User: The target is a TNase-like domain-containing protein from Sphingomonadales.

Target sequence: MVGVWWFASQSTEAEQGWTKVTTHFALCGVGPREEGCVVDGDTVLIGVLIGAGPQKRRIRLTGFDTPELDGACDAERKLARTAKARLHRWLGQGPFEWDGGDNPPRDQYGRELRAARRIADDGSEETLAEYMIASGLAANNGWGQTPGDWCT

Starting minibinder: QVRFSDDNFNSPEGLRARRQLLRRNGYGADEAARLVADREVRRFIRKSYAGDDLVSADFDAADRAFLQRALARLAQ

Here is the predicted structure of the unmutated complex.
């Protein structure tokens, strides 16, 4: 019974395209290189160790918007640095999953669009979007909405 | 060799490195100058190439498509 339930659960998760991510993420441009690095509060790169080229992957972590590092005001730029550090911290807490499988949707910049999550020991789900929004460093304005106004 | 970090991306050194990146990837001097001045192109380069050694970065087909659209927009 347990094995059958576990197998059925694994099949459902595979159909949604959830895959385990064990990549180590540095801050981009800082210190020793890792396979991945964090660009800002919602964007990471993989393939950094093999240099720039067609194998490098750009991922936009979906479900939230963060302030831009090149934002219009000092408040936005400062919040953007904090959001980047918070994303880096979450990624460093251990393995996680992201969706989209082998062929995720992409945005106009060619970034893979993927939601990220962790499943706790008790089976509960922590999504990265919930974590970032609860921290006060991201907005939940829905898919495709204008980013929040960080300069009011 | 310059790696893009938050501290140097918009510095004079970072501007030169971004221009060099475009030049190595086949954009002429005038094209590169116009592209590096554009806010959307700056955002694109940061989100795509942060942490890279800029000297060795190679654009793929999607990068070139984005940049061709940017040049068309900037021509008007």
């Amino acid at each position: 019974m347990v094995g059958v339930w576990w197998f059925a659960s694994q099949s459902t998760e595979a159909e949604q395209g959830w895959t385990k991510v064990t990549t180590h993420f540095a801050l981009c441009g800082v210190g020793p290189r890792e396979e991945g690095c964090v660009v800002d509060g919602d964007t990471v790169l993989i393939g950094v160790l093999i240099g720039a080229g067609p194998q490098k992957r750009r991922i936009r972590l979906t479900g939230f918007d963060t302030p831009e590092l090149d934002g219009a005001c000092d408040a936005e730029r400062k919040l953007a640095r904090t959001a980047k550090a918070r994303l880096h911290r979450w990624l460093g807490q251990g393995p996680f999953e992201w969706d989209g499988g082998d062929n995720p949707p992409r945005d106009q910049y060619g970034r893979e669009l993927r939601a990220a999550r962790r499943i706790a020991d008790d089976g509960s789900e922590e999504t990265l979007a919930e974590y970032m929004i609860a921290s006060g460093l991201a907005a939940n304005n829905g898919w495709g909405q204008t980013p929040g106004d960080w300069c009011t | 060799q310059v790696r893009f970090s938050d501290d140097n991306f918009n510095s004079p050194e970072g501007l030169r490195a971004r221009r060099q990146l475009l030049r190595r990837n086949g954009y002429g001097a005038d094209e590169a100058a116009r592209l590096v001045a554009d806010r959307e192109v700056r955002r694109f380069i940061r989100k795509s190439y942060a942490g890279d050694d800029l000297v060795s970065a190679d654009f793929d087909a999607a990068d070139r498509a984005f940049l061709q659209r940017a040049l068309a927009r900037l021509a008007q």

Reply: All structures and binding effects discussed here are computed predictions, not measurements.

User: What does A50->E do in the binder?

Reply: It comes out behind in the prediction. Loop residue A50 rests against the target's C28 and V39, a nonpolar patch that probably suits a larger, charged side chain poorly. The variant cannot be placed reliably, so its contacts are unknown.

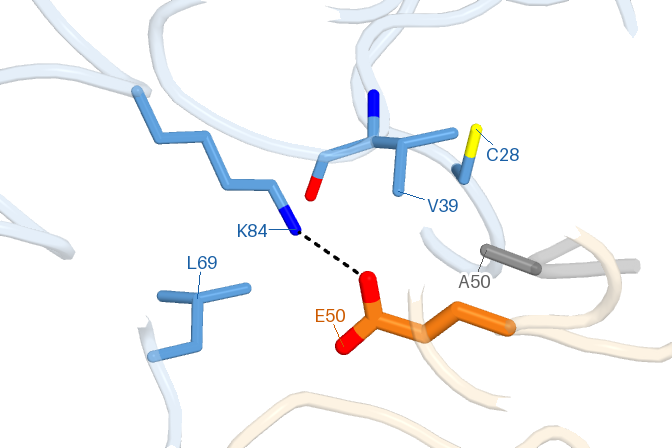
A50->E near the target's C28 and V39, with the old side chain gray, the new one orange and target residues blue. Throughout, dashed lines are the polar contacts of just the one model drawn; the text counts only contacts that most of the models share.

User: And K47->V, in helix 3?

Reply: That variant falls far behind in the prediction. Lysine forms salt bridges with the target's D40, D42 and E68. No dependable pose emerges with valine, which presumably lacks the reach and charge this acidic cluster needs.

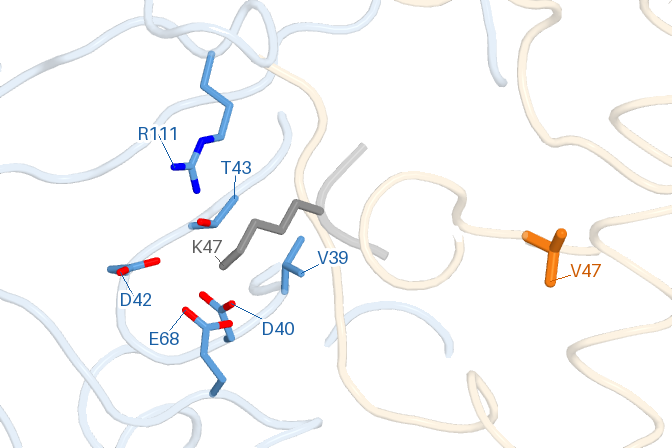
K47->V laid onto the earlier pose, beside the target's D40, D42 and E68.

User: What about R43->Y, in the same helix?

Reply: It comes out ahead in the prediction and becomes the working design. Arginine pairs with the target's E68 and contacts Y109, but sits near the positive R111. Tyrosine still lies against Y109 and hydrogen-bonds to R111, so replacing repulsion with a bond may outweigh the lost salt bridge.

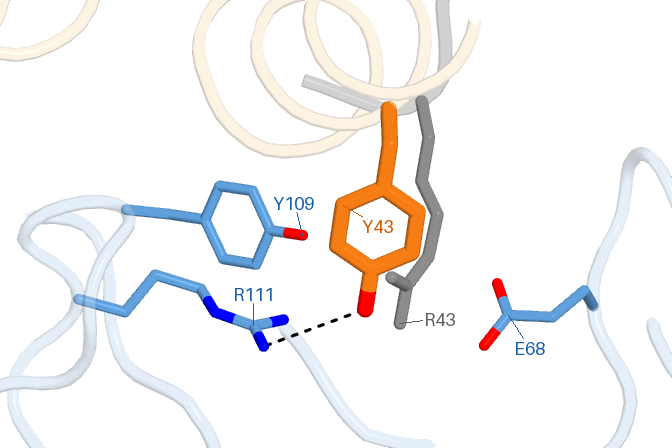
R43->Y with the target's E68, Y109 and R111.

User: How does R42->E fare next door?

Reply: The prediction puts it far behind the working design. Arginine only grazes the target's D70 here, but glutamate brings a like charge close to it, and the binder's N10 loses its hydrogen bond to D70. Repulsion is the likely cause.

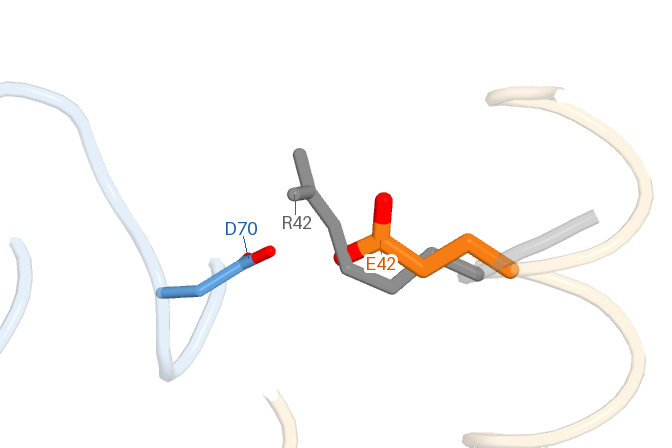
R42->E beside the target's D70.

User: And R46->Y, a turn further along?

Reply: It lands far behind in the prediction. Arginine lies against the target's L69 and forms a salt bridge with D70. Tyrosine keeps L69 and reaches the target's V39 and K84, but the binder shifts, and its Y43 and F44 leave the target's Y109. The new contacts apparently cannot make up for those losses.

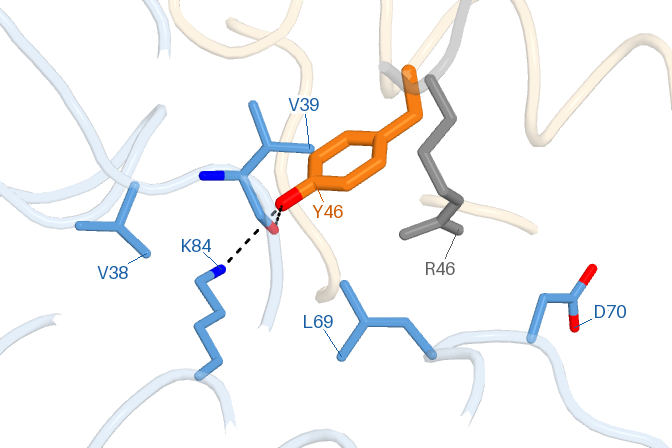
R46->Y among the target's V39, L69, D70 and K84.

User: What if D7->E is combined with R46->L?

Reply: The pair comes out far behind in the prediction. Loop position 7 loses its salt bridge to the target's R81, while leucine keeps the target's L69 but gives up D70. Both replacements of R46 suggest its charge matters, though either substitution could be responsible here.

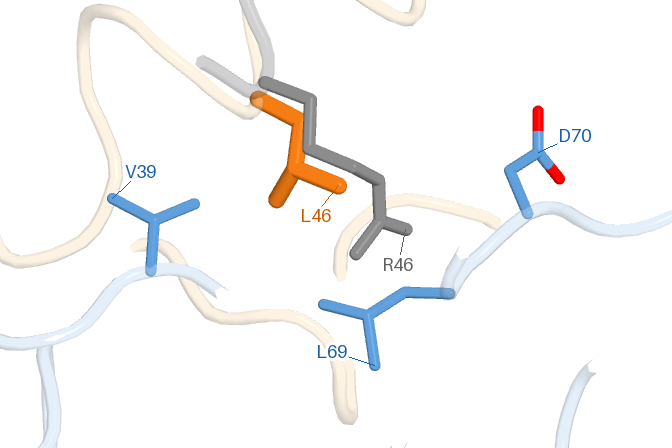
R46->L with the target's V39, L69 and D70.

User: What happens with K47->Y?

Reply: This variant is far behind in the prediction, with no trustworthy placement. Like valine, tyrosine cannot form lysine's salt bridges to the target's D40, D42 and E68. A small and a large neutral residue both do poorly, which points to the missing charge.

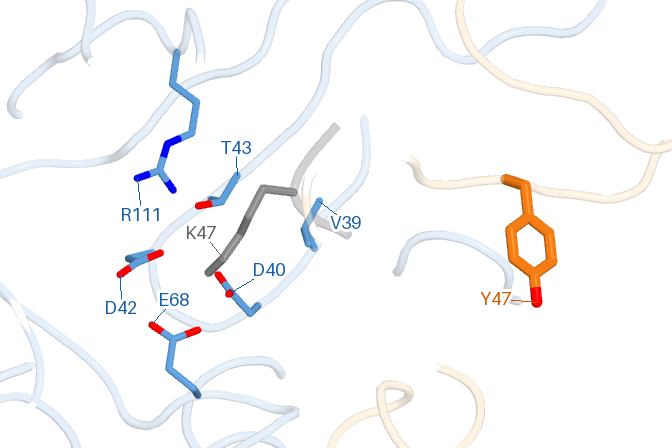
K47->Y laid onto the earlier pose, near the target's D40, D42 and E68.

User: And Y49->F, at the end of helix 3?

Reply: It moves ahead in the prediction and joins Y43 in the working design. Either ring rests against the target's K56, and the binder's D52 loses contact with the target's R33. These contacts do not explain why removing the hydroxyl helps.

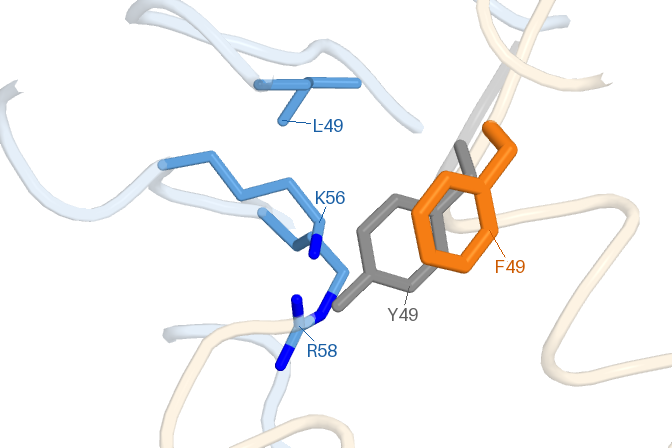
Y49->F beside the target's L49, K56 and R58.

User: How about A50->G together with A62->V?

Reply: They come out ahead in the prediction, and both are carried forward. Glycine only brushes the target's C28, where alanine sat snugly. In helix 4, valine settles against the target's R58, which alanine hardly reached, and the binder's D60 gains a salt bridge to R58. A closer fit there may help, but neither substitution is tested alone.

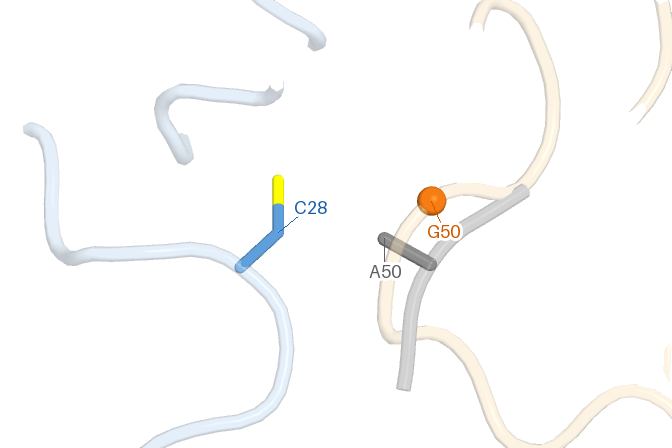
A50->G next to the target's C28.

User: What do the loop substitutions D6->T and D60->E do together?

Reply: They leave the variant far behind the working design in the prediction. Threonine gives up D6's salt bridge to the target's K84 and its contact with L69. Glutamate keeps D60's charge but not its bridge to the target's R58. The binder also shifts, and the two effects cannot be separated.

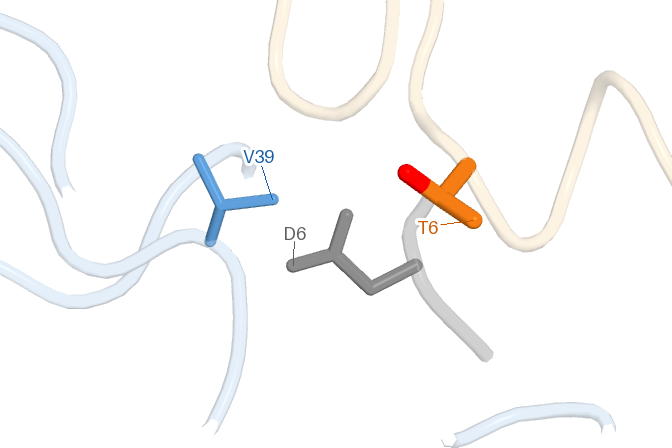
D6->T near the target's V39, with the old binder laid onto the new pose.

User: And D52->E?

Reply: It comes out about level in the prediction, so D52 stays. This loop position trades a salt bridge with the target's R33 for a hydrogen bond to its G29 backbone and packing against its C37 and V48. The exchange seems roughly even.

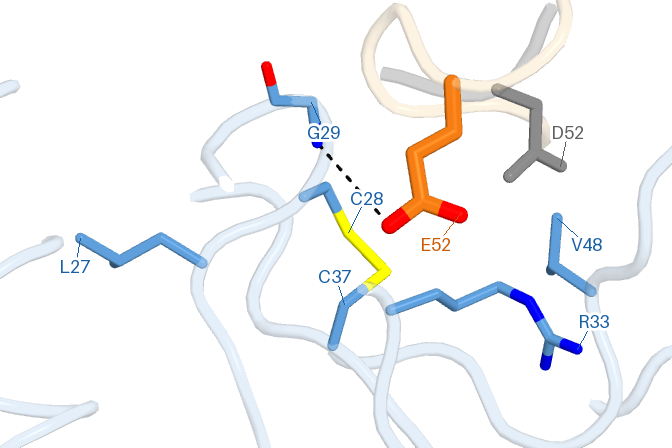
D52->E among the target's G29, R33, C37 and V48.

User: How does F66->I do, in helix 4?

Reply: It drops far behind in the prediction. Both side chains contact the target's Y109, but with isoleucine the binder's E40 and S48 lose their hydrogen bonds to the target's Y109 and K56, respectively. A flat ring may seat this region better than a branched chain.

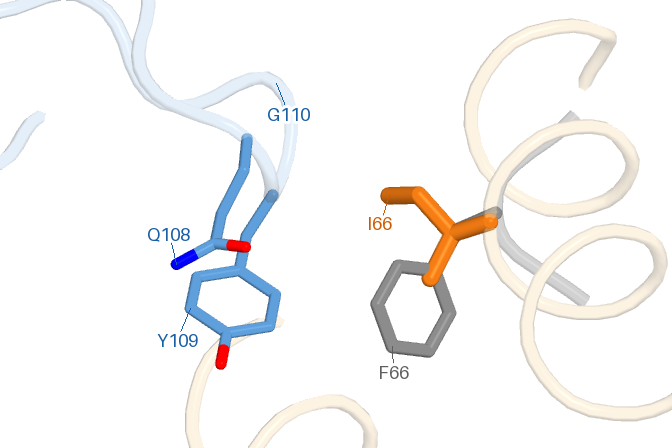
F66->I beside the target's Q108, Y109 and G110.

User: What about D63->Y with F66->Y?

Reply: In the prediction, that combination ends up far behind. Position 63 loses its salt bridges to the target's K56 and R58, position 66 leaves the target's Y109, and the binder moves. The lost charge, the added hydroxyl at 66, or both could be responsible.

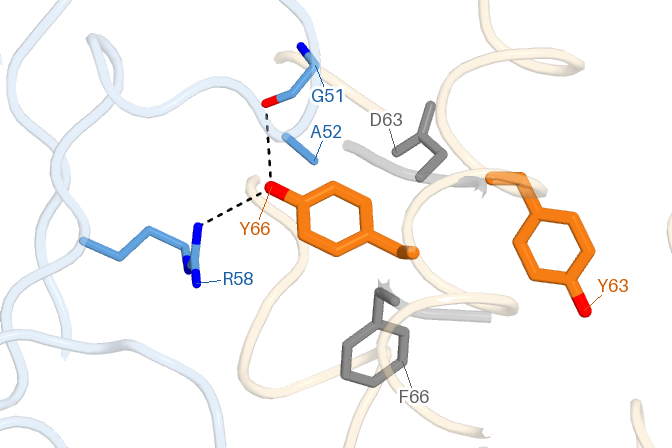
D63->Y and F66->Y near the target's G51, A52 and R58, with the old binder laid onto the new pose.

User: And D60->S on its own?

Reply: It comes out far behind in the prediction. Serine makes no lasting target contact, so the salt bridge to the target's R58 disappears, as does the packing of the binder's V62 against it. The earlier glutamate variant loses the same contacts, suggesting that both charge and length matter.

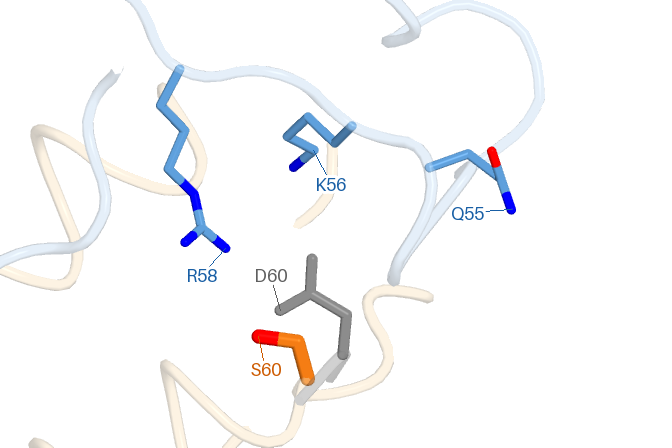
D60->S with the target's Q55, K56 and R58.

User: What comes of R3->N plus V62->D?

Reply: The prediction places them far behind. Asparagine loses R3's hold on the target's loop at G29 and G31. Aspartate scarcely meets the target's R58 despite their opposite charges, and the binder's D60 switches from R58 to the target's K56. Either substitution may account for the drop.

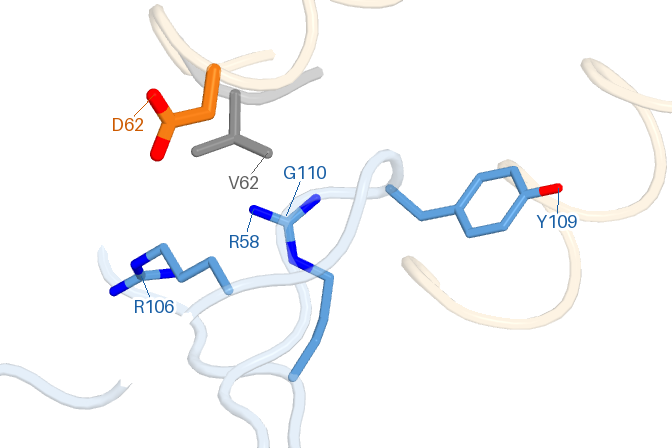
V62->D near the target's R58, R106 and Y109.

User: How does G51->E fare in the binder's loop?

Reply: It falls behind in the prediction. Both residues only skim the target's C28 and G29, and glutamate also brushes its K84. Elsewhere, the binder's E40 loses its hydrogen bond to the target's Y109, but the local contacts offer no clear explanation.

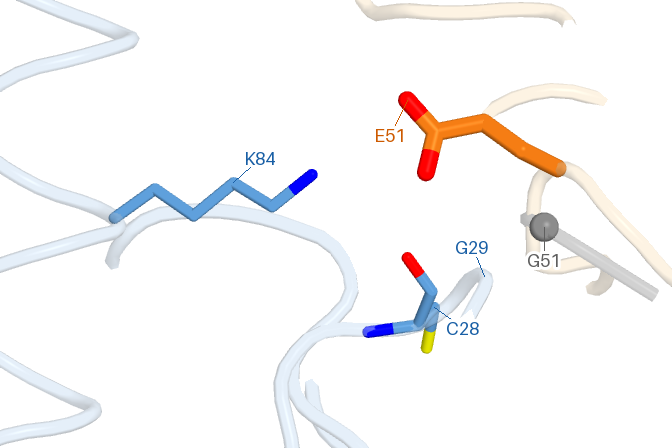
G51->E beside the target's C28, G29 and K84.

User: Which design is best overall?

Reply: The one carrying R43->Y, Y49->F, A50->G and A62->V. It comes out far ahead of the start in the prediction, with a confidently modelled interface.

Its sequence: QVRFSDDNFNSPEGLRARRQLLRRNGYGADEAARLVADREVRYFIRKSFGGDDLVSADFDAVDRAFLQRALARLAQ

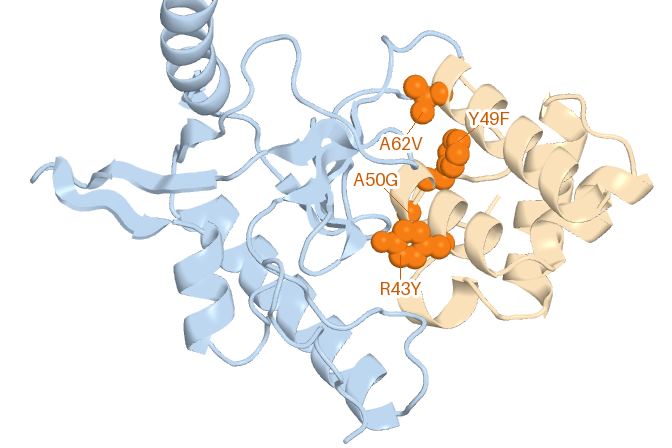
The whole final complex, with the target pale blue, the binder pale orange and side chains that differ from the start as orange spheres.

User: So what does this target want from a binder?

Reply: The predictions favor matching charges in two regions. On helix 3, the binder's K47 should stay positive for the target's D40, D42 and E68, as should its R42 and R46 for the target's D70. Facing the target's K56 and R58, they favor aspartates at binder positions 60 and 63, with valine at 62, though only D60 is tested alone.

Around the target's Y109, they favor aromatic rings: the binder's Y43, F44 and F66, of which F44 is never varied. Phenylalanine is preferred to tyrosine at binder position 49, small residues suit 50 and 51, and 52 accepts either acid.

The predictions argue against removing the binder's charge at 46, 47 or 60, placing glutamate at 42, 50 or 51, or exchanging the ring at 66 for isoleucine.